The site on this KTSC domain-containing protein from Acetobacter orientalis posed a problem of mixed chemistry: leucines and methionines lay among side chains of both charges, so an antibody Fv had to cover nonpolar surface while accommodating acids and bases close by.

Target: MLFNTIVTRPLMISGSSVISSAEYDASILELTITFRRGQTYTYSGVSLKVAEGLEMATSPGAYYDARIRGHYTRS

Starting Fv: VH: QVQLVETGGGLVQPGGSLRLSCEASEITSQKSTDTWVRQAPGKGLEWVSLIRGNILLGLSDSLKGRFTVSRDNSKNTMNLEMNSLRAGDTAVYYCARYWLIDDEYMNVWGQGTTVTVSS VL: AIQLTQSPSSLSASVGDRVTITCQATHDIEDSLNWYQQKPGKAPKLLIYDASKLYTGVPSRFSGSGFGTTFTFTISSLQPEDIATYFCHQDFNMNGIFGPGTKVEIK

A model of the two together, with the target as the first chain:
């Protein structure tokens, strides 16, 4: 039996005043964001396209507010 | 403008090995995504691999164990190592790049290199 | 795993006709659906990304729509240079598969 390897990787977030770090697991579509205020949240059902959008965005904080915040189940 | 050129295609016997290279005209950004895609004669497009910066994000399940991907940033190349080649690996192999400039989506493809696996 | 189908597999139309191609996904992929044009002997070219956004430099006769599992690609007025095979492609996950393609010919 072959299992998909869980691949959690850090996203390369540049100089955000809001987001300290983020990790993405493409095998289960989970995005984990640690904010500079110290809170960490995990978002479920986040596509690779959206996670890459956060990584590629000119402003990761603005991208988060527009595309991620309030759009996914958070824990 | 970024241009991609694939090299290394040719005729190879079954069971053989071949190394393809995708050379970019500009420096690879850590925020760009590169892919290998192949197309067998008269067939559709088949995804092979996905690389972001220096991280392999995915390799087609049917090709794992025979194909590996690497990158040489000093030469702006992405390489596809193909081993245990079969007739079914005969295809044109393309590399492609996706990135953003000022939040505008950018996409380029190479012209392809042909691999022929002949018994 | 996500699978894509396209309909029709081929079509023949006259210059000036409206052409419509449908792509179906087995899973909800939101708007993570792109459309490529490929002419014989050439690499694919991106026409539409994120289901409905026109890629830079692409003529406005090309358009896309859809969300979730059903997507439509339209050429509003077919031109001779539009003879090609058209592929849908999903980038929702790391297994970025393509649809089987639709061959478009001129009568």
């Amino acid at each position: 039996m072959l299992f998909n390897t869980i691949v959690t990787r850090p996203l390369m977030i540049s100089g955000s005043s809001v987001i300290s770090s983020a990790e993405y697991d493409a095998s289960i579509l989970e995005l984990t964001i640690t904010f500079r205020r110290g809170q960490t949240y995990t978002y479920s059902g986040v596509s690779l396209k959206v996670a890459e959008g956060l990584e590629m965005a000119t402003s990761p904080g603005a991208y988060y507010d527009a595309r991620i915040r309030g759009h996914y189940t958070r824990s | 403008q970024v241009q991609l050129v694939e090299t290394g295609g040719g005729l190879v016997q079954p069971g053989g090995s071949l190394r393809l290279s995708c050379e970019a005209s500009e420096i690879t950004s850590q925020k760009s995504t590169d892919t290998w895609v192949r197309q067998a004669p008269g067939k559709g497009l088949e995804w092979v691999s996905l690389i972001r910066g220096n991280i392999l994000l995915g390799l087609s399940d049917s090709l794992k164990g025979r194909f590996t991907v690497s990158r040489d940033n000093s030469k702006n190349t992405m390489n596809l190592e193909m081993n245990s080649l079969r007739a079914g690996d005969t295809a044109v192999y393309y590399c492609a790049r996706y990135w953003l400039i000022d939040d505008e989506y950018m996409n380029v493809w190479g012209q392809g290199t042909t691999v022929t696996v002949s018994s | 795993a996500i699978q894509l189908t396209q309909s029709p597999s081929s079509l023949s139309a006259s210059v000036g006709d409206r052409v419509t191609i449908t792509c179906q996904a087995t899973h909800d992929i939101e708007d993570s659906l792109n459309w490529y044009q490929q002419k014989p002997g050439k690499a694919p070219k991106l026409l539409i990304y994120d289901a409905s956004k026109l890629y830079t430099g692409v003529p406005s006769r090309f358009s896309g729509s859809g969300f979730g599992t059903t997507f439509t690609f339209t050429i509003s007025s077919l031109q001779p240079e539009d003879i090609a095979t058209y592929f849908c492609h999903q980038d929702f996950n790391m297994n970025g598969i393509f649809g089987p393609g639709t061959k478009v010919e001129i009568k």

All structures and binding outcomes here were computed predictions rather than measurements. H: and L: mark the antibody's heavy and light chains, target residues have no prefix, and numbering is sequential along each chain.

## Mutant 1

H:L57I in CDR-H2 and L:D91T in CDR-L3 were together predicted to stabilize the complex. The branched isoleucine lay against L48, a nonpolar partner, whereas the leucine had met R9. The threonine gave up a salt bridge to K49, but L:D31 took over that pairing and L:S32 also reached the lysine. Both replacements were kept.

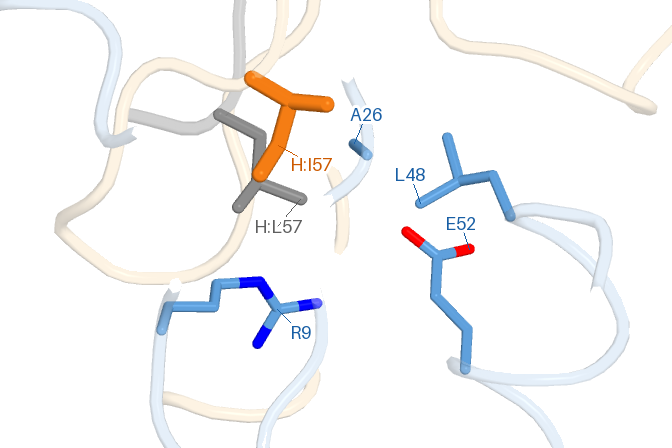
H:L57I near R9, A26, L48 and E52, with the old side chain gray, the new one orange and target residues blue. Dashes in these pictures mark polar contacts in a single prediction; the text follows the consensus of the predictions, so the two can differ.

## Mutant 2

Further stabilization was predicted for H:Y98R in CDR-H3 with L:N93D in CDR-L3. The tyrosine had lacked a steady partner, while the arginine formed a salt bridge with E52, a plausible source of the gain. Position L:93 only grazed L48 before and after. The pose shifted, bringing L:M94 onto A26 and lifting H:I57 off L48. Both replacements were carried forward.

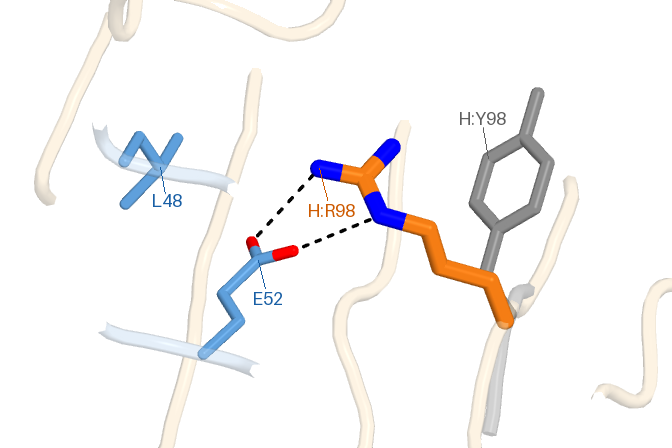
H:Y98R beside target L48 and E52.

## Mutant 3

Two CDR-H3 replacements, H:L100Y and H:D103Y, were predicted to destabilize the complex and were dropped. H:Y100 still covered M56. H:Y103 rested on T58 but lacked the aspartate's hydrogen bonds to its side chain and backbone, which may explain the loss.

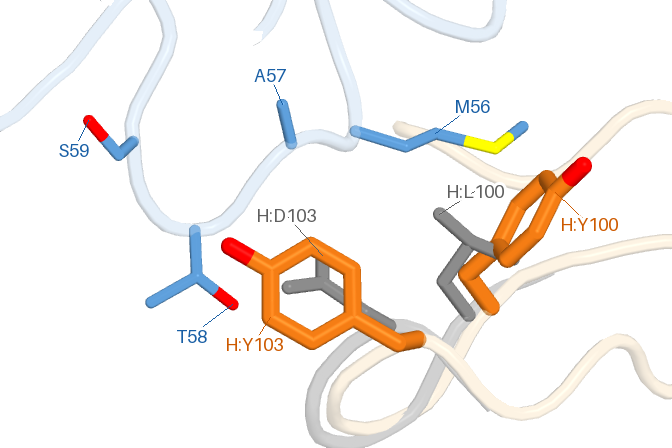
H:L100Y and H:D103Y along target M56 to S59.

## Mutant 4

Combining H:T33H in CDR-H1 with L:F92G in CDR-L3 was predicted to destabilize the complex severely, leaving no reliable pose. In the best design so far, H:T33 hydrogen-bonded to E52, while L:F92 lay against L29 and S47 and made a backbone hydrogen bond with L48. Histidine may have crowded E52, and glycine removed the ring and probably loosened the loop.

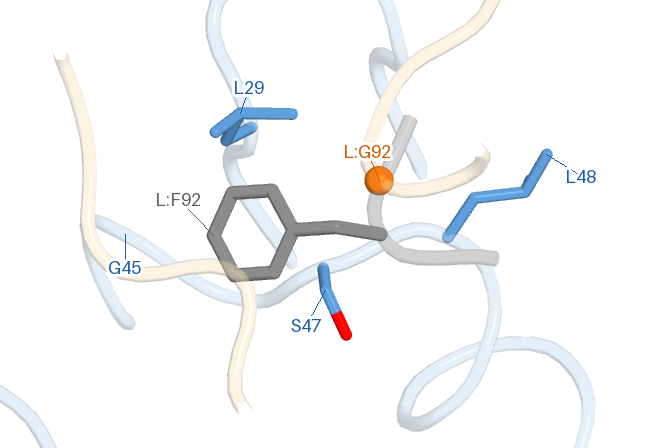
L:F92G near target L29, S47 and L48.

## Mutant 5

H:L100Y with L:M94L in CDR-L3 left predicted stability about unchanged, and neither was adopted. The new side chains retained their nonpolar partners, M56 and A26 respectively. Tolerance of H:Y100 here pointed to H:D103Y as the likelier liability in mutant 3.

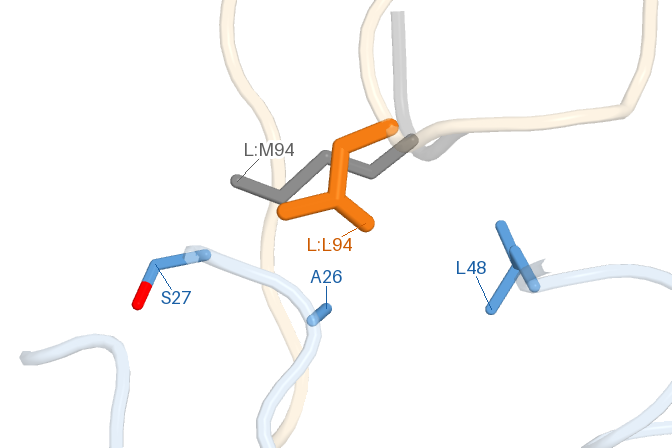
L:M94L beside target A26, S27 and L48.

## Mutant 6

H:R52H in CDR-H2 and L:E30R in CDR-L1 brought a large predicted destabilization, with no dependable pose. H:R52 had formed a salt bridge with E55, though close to the like-charged R9, and L:E30 had hydrogen-bonded to Y72. Since L:E30 paired with R67 in the starting design, an arginine there may have met repulsion.

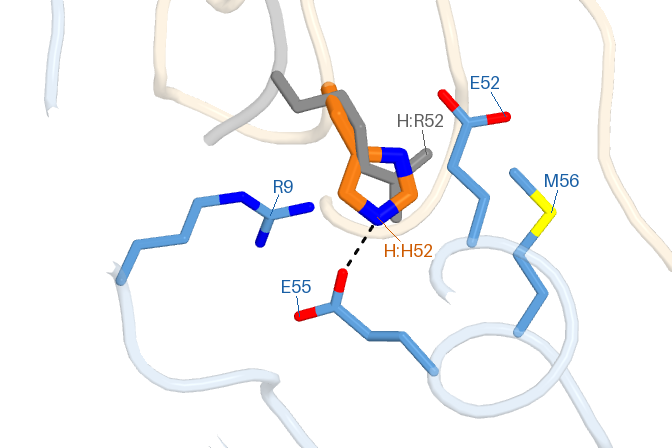
H:R52H among target R9, E52, E55 and M56.

## Mutant 7

The reversion H:I57L, together with H:R98G, was predicted to destabilize the complex greatly, and the antibody could not be placed with confidence. H:I57 had held no steady contact, so glycine's inability to maintain the salt bridge with E52 seemed the more likely cause.

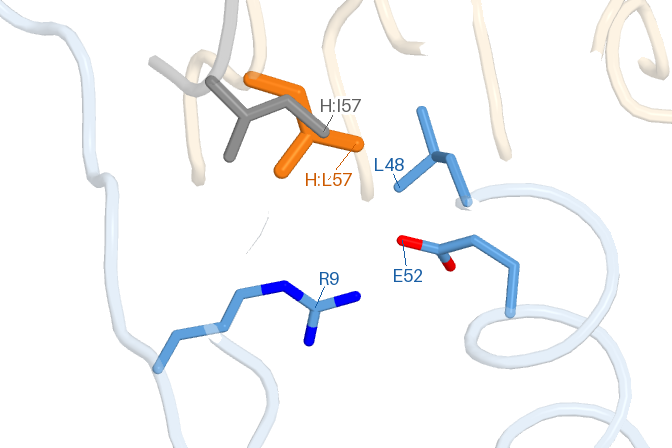
H:I57L near target R9, L48 and E52.

## Mutant 8

Pairing H:R98Y with L:D31S in CDR-L1 was also strongly destabilizing in the prediction, and the pose was uncertain. Neutral side chains replaced those that had bridged from H:98 to E52 and from L:31 to K49 and R67. Earlier designs had docked with H:Y98, which suggested that losing the aspartate contributed.

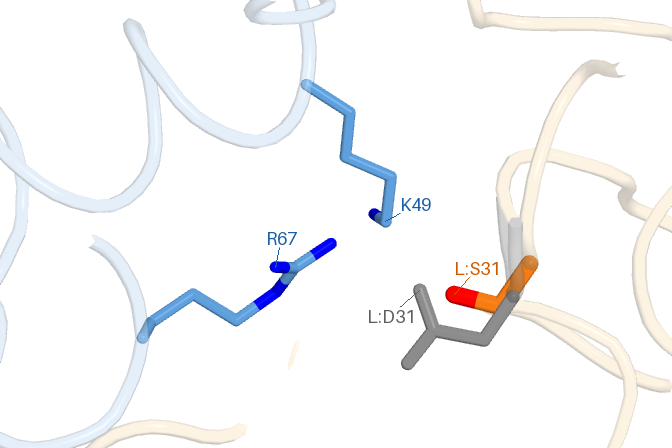
L:D31S with target K49 and R67.

## Mutant 9

H:K31Y in CDR-H1 and L:D31N were predicted to destabilize the complex sharply, and no trustworthy pose emerged. The lysine had stretched along M12, E55 and M56, hydrogen-bonding to S14 and the backbones of M12 and E55. A rigid ring probably could not reproduce that network, and asparagine lacked the charge that had paired with K49 and R67.

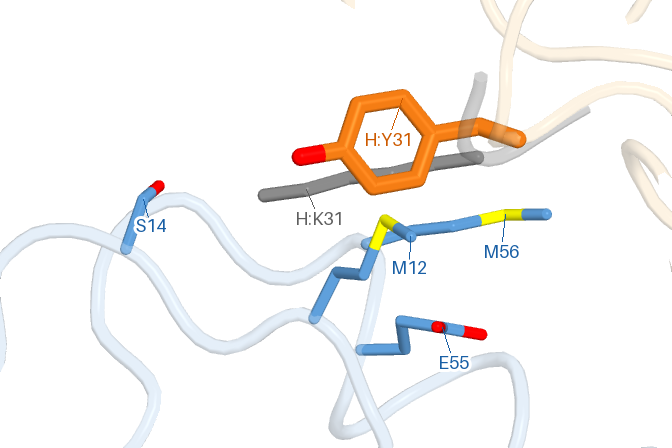
H:K31Y among target M12, S14, E55 and M56.

## Mutant 10

With H:K31S and H:T33S, the complex was predicted to be destabilized. H:S33 preserved the hydroxyl and its hydrogen bond to E52. The short H:S31 merely brushed E55 and M56 and lost the lysine's hydrogen bonds, making it the likelier cause. H:D103 also lost its packing against T58. Mutant 2 remained the best design so far.

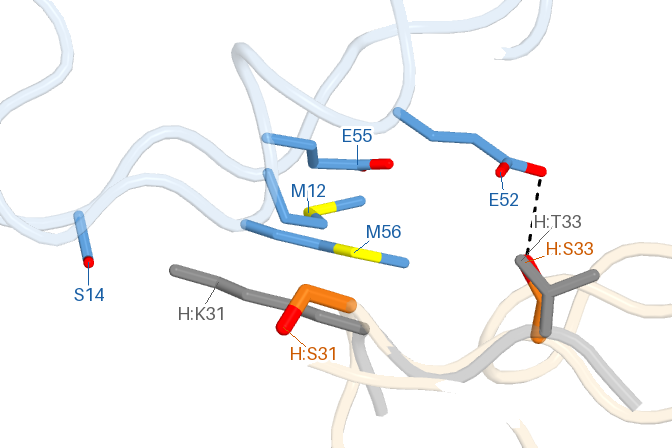
H:K31S and H:T33S near target M12, S14, E52, E55 and M56.

## Mutant 11

H:R52L and H:I55S, both in CDR-H2, were predicted to stabilize the complex. Leucine kept the contact with E52 and gave up the salt bridge to E55, but it also removed a positive charge beside R9. Serine still touched R9, and H:T33 packed against E52. Relief of repulsion may have outweighed the losses, which included hydrogen bonds from H:K31 to E55 and from L:E30 to Y72. This became the best design so far.

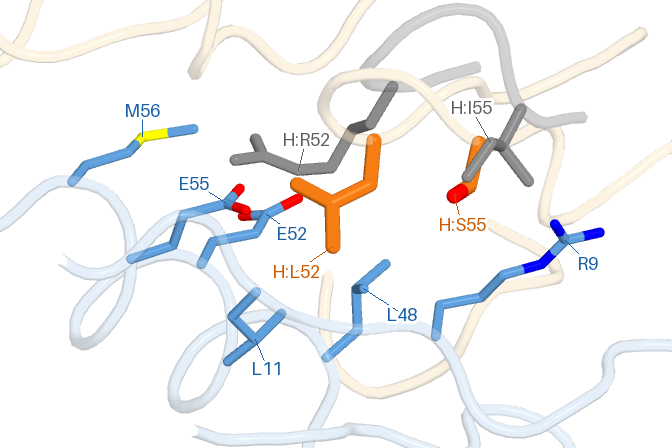
H:R52L and H:I55S near target R9, E52 and E55.

## Mutant 12

Predicted stability hardly moved with H:L59F in CDR-H2 and H:L100I, and they were not kept. H:L59 had only skimmed N4, and phenylalanine found no steady partner. Isoleucine covered M56 as leucine had, consistent with a patch that accepted several sizeable hydrophobic side chains.

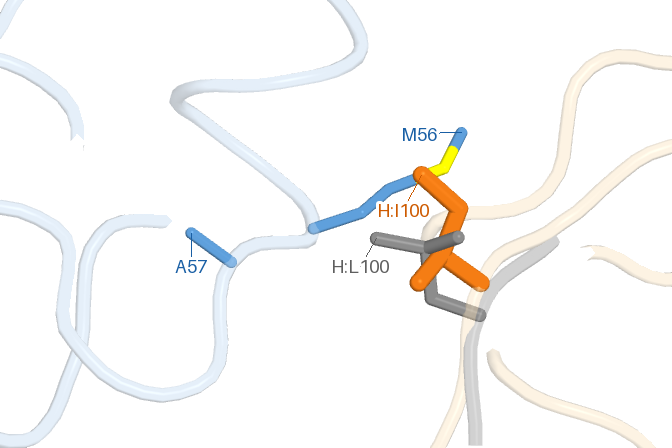
H:L100I beside target M56 and A57.

## Mutant 13

H:D102Q in CDR-H3 with L:S32D in CDR-L1 was predicted to destabilize the complex greatly. Position H:102 stayed marginal to T58, while L:D32 gained a salt bridge to K49 and a hydrogen bond to S47. However, L:T91 lost its backbone hydrogen bond with K49, and H:D103 its packing on T58. These contacts did not readily explain so large a loss, though crowding another acid beside L:E30 and L:D31 may have been costly.

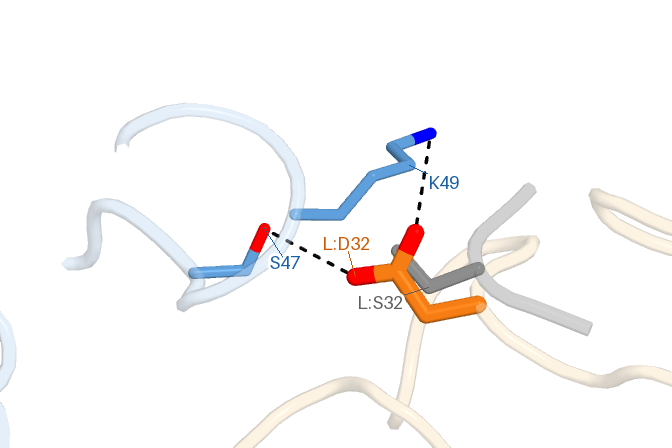
L:S32D with target S47 and K49.

## Mutant 14

A large destabilization, without a reliable pose, was predicted for H:I57L plus H:L100T. H:I57 had made only glancing contact with I6 and L48. Threonine, smaller and more polar than leucine, may have covered M56 poorly, although the reversion could also have contributed.

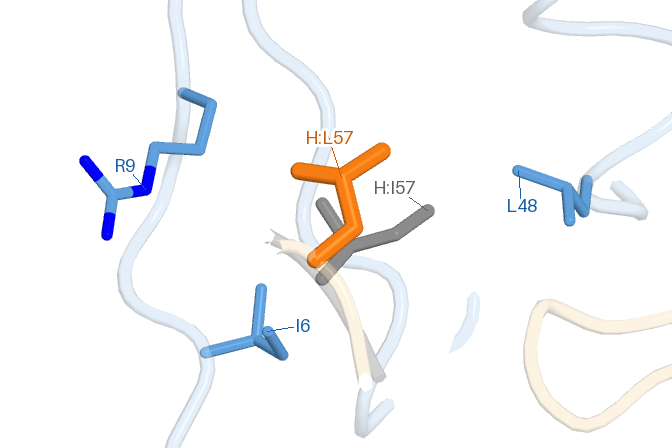
H:I57L overlaid on the earlier design's pose, near target I6, R9 and L48.

## Mutant 15

H:G53M in CDR-H2 and H:D103G were predicted to destabilize the complex heavily. Methionine reached M56 where glycine had grazed M12 and E55, but the pose shifted and H:K31 lost its hold on M12 and S14. H:G103 no longer engaged T58. Both the added bulk and the missing hydrogen bonds could have displaced the antibody.

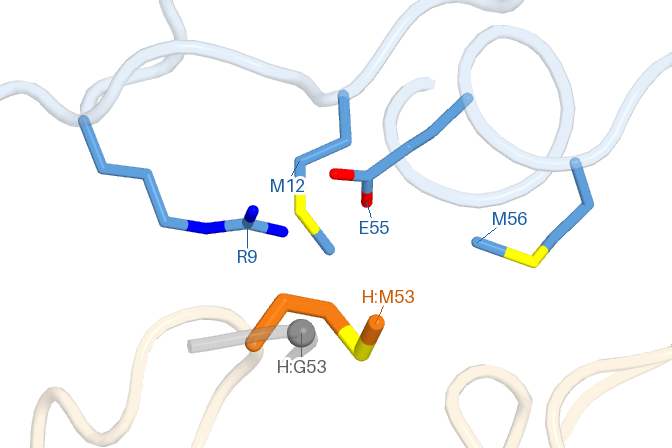
H:G53M among target R9, M12, E55 and M56.

## Mutant 16

For H:R98L with L:F92Y, the prediction was severe destabilization and an unresolved pose. Leucine could not pair with the charge of E52, while tyrosine added a hydroxyl to the ring that had lain against L29 and S47. This mutant alone could not separate the two effects.

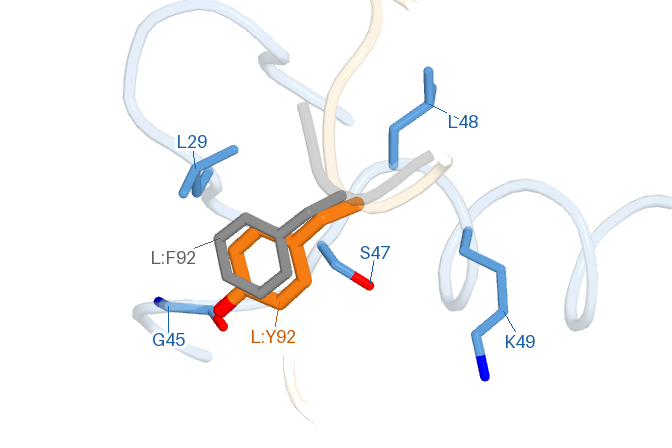
L:F92Y overlaid on the earlier design's pose, near target L29, S47 and L48.

## Mutant 17

H:L50F in CDR-H2 with L:F92Y was predicted to destabilize the complex. H:F50 still met L48, L:Y92 kept all of the phenylalanine's contacts, and L:M94 gained one with V7, so the contacts did not explain the decline. That L:Y92 could dock here implicated H:R98L in the larger loss of mutant 16.

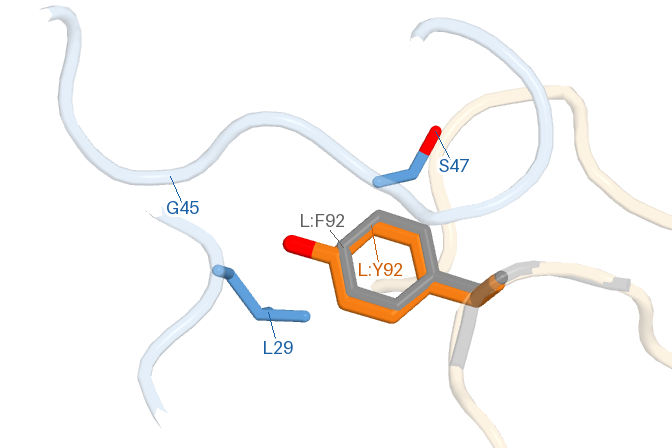
L:F92Y beside target L29, G45 and S47.

## Final design

Mutant 11 was the best overall, with a confidently modelled interface and a complex predicted to be far more stable than at the start. It carried H:R52L, H:I55S, H:L57I, H:Y98R, L:D91T and L:N93D.

Final Fv: VH: QVQLVETGGGLVQPGGSLRLSCEASEITSQKSTDTWVRQAPGKGLEWVSLILGNSLIGLSDSLKGRFTVSRDNSKNTMNLEMNSLRAGDTAVYYCARRWLIDDEYMNVWGQGTTVTVSS VL: AIQLTQSPSSLSASVGDRVTITCQATHDIEDSLNWYQQKPGKAPKLLIYDASKLYTGVPSRFSGSGFGTTFTFTISSLQPEDIATYFCHQTFDMNGIFGPGTKVEIK

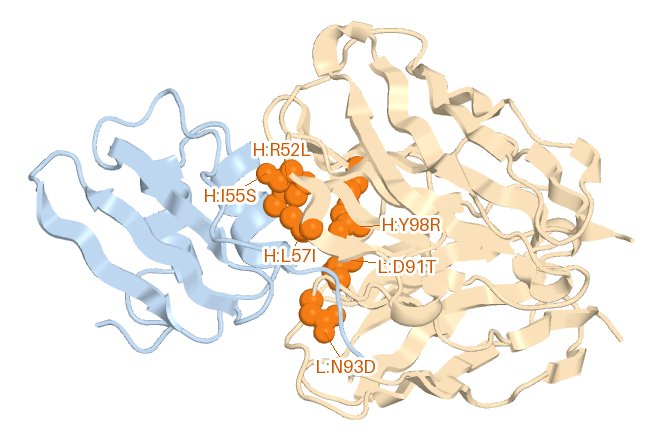
The final complex, with the target pale blue, the antibody pale orange and side chains that differ from the start as orange spheres.

## What the target wanted

Because replacements came in pairs, preferences at single positions remained inferences. The predictions favored matched charges: arginine at H:98 for E52, supported by a small hydroxyl side chain at H:33, and acids at L:30 and L:31 for R67 and K49. They also favored a long hydrogen-bond donor, lysine, at H:31 for M12 and S14, and aspartate at H:103 for T58. Nonpolar cover came from a sizeable hydrophobic residue at H:100 on M56, leucine at H:50 on L48, and phenylalanine at L:92 on L29 and S47.

Near R9, the predictions preferred leucine at H:52 with serine at H:55 over arginine with isoleucine, even at the price of a salt bridge. They disfavored mutants that stripped out the polar anchors, added bulk at H:53 or put another acid at L:32, although the last two made new contacts.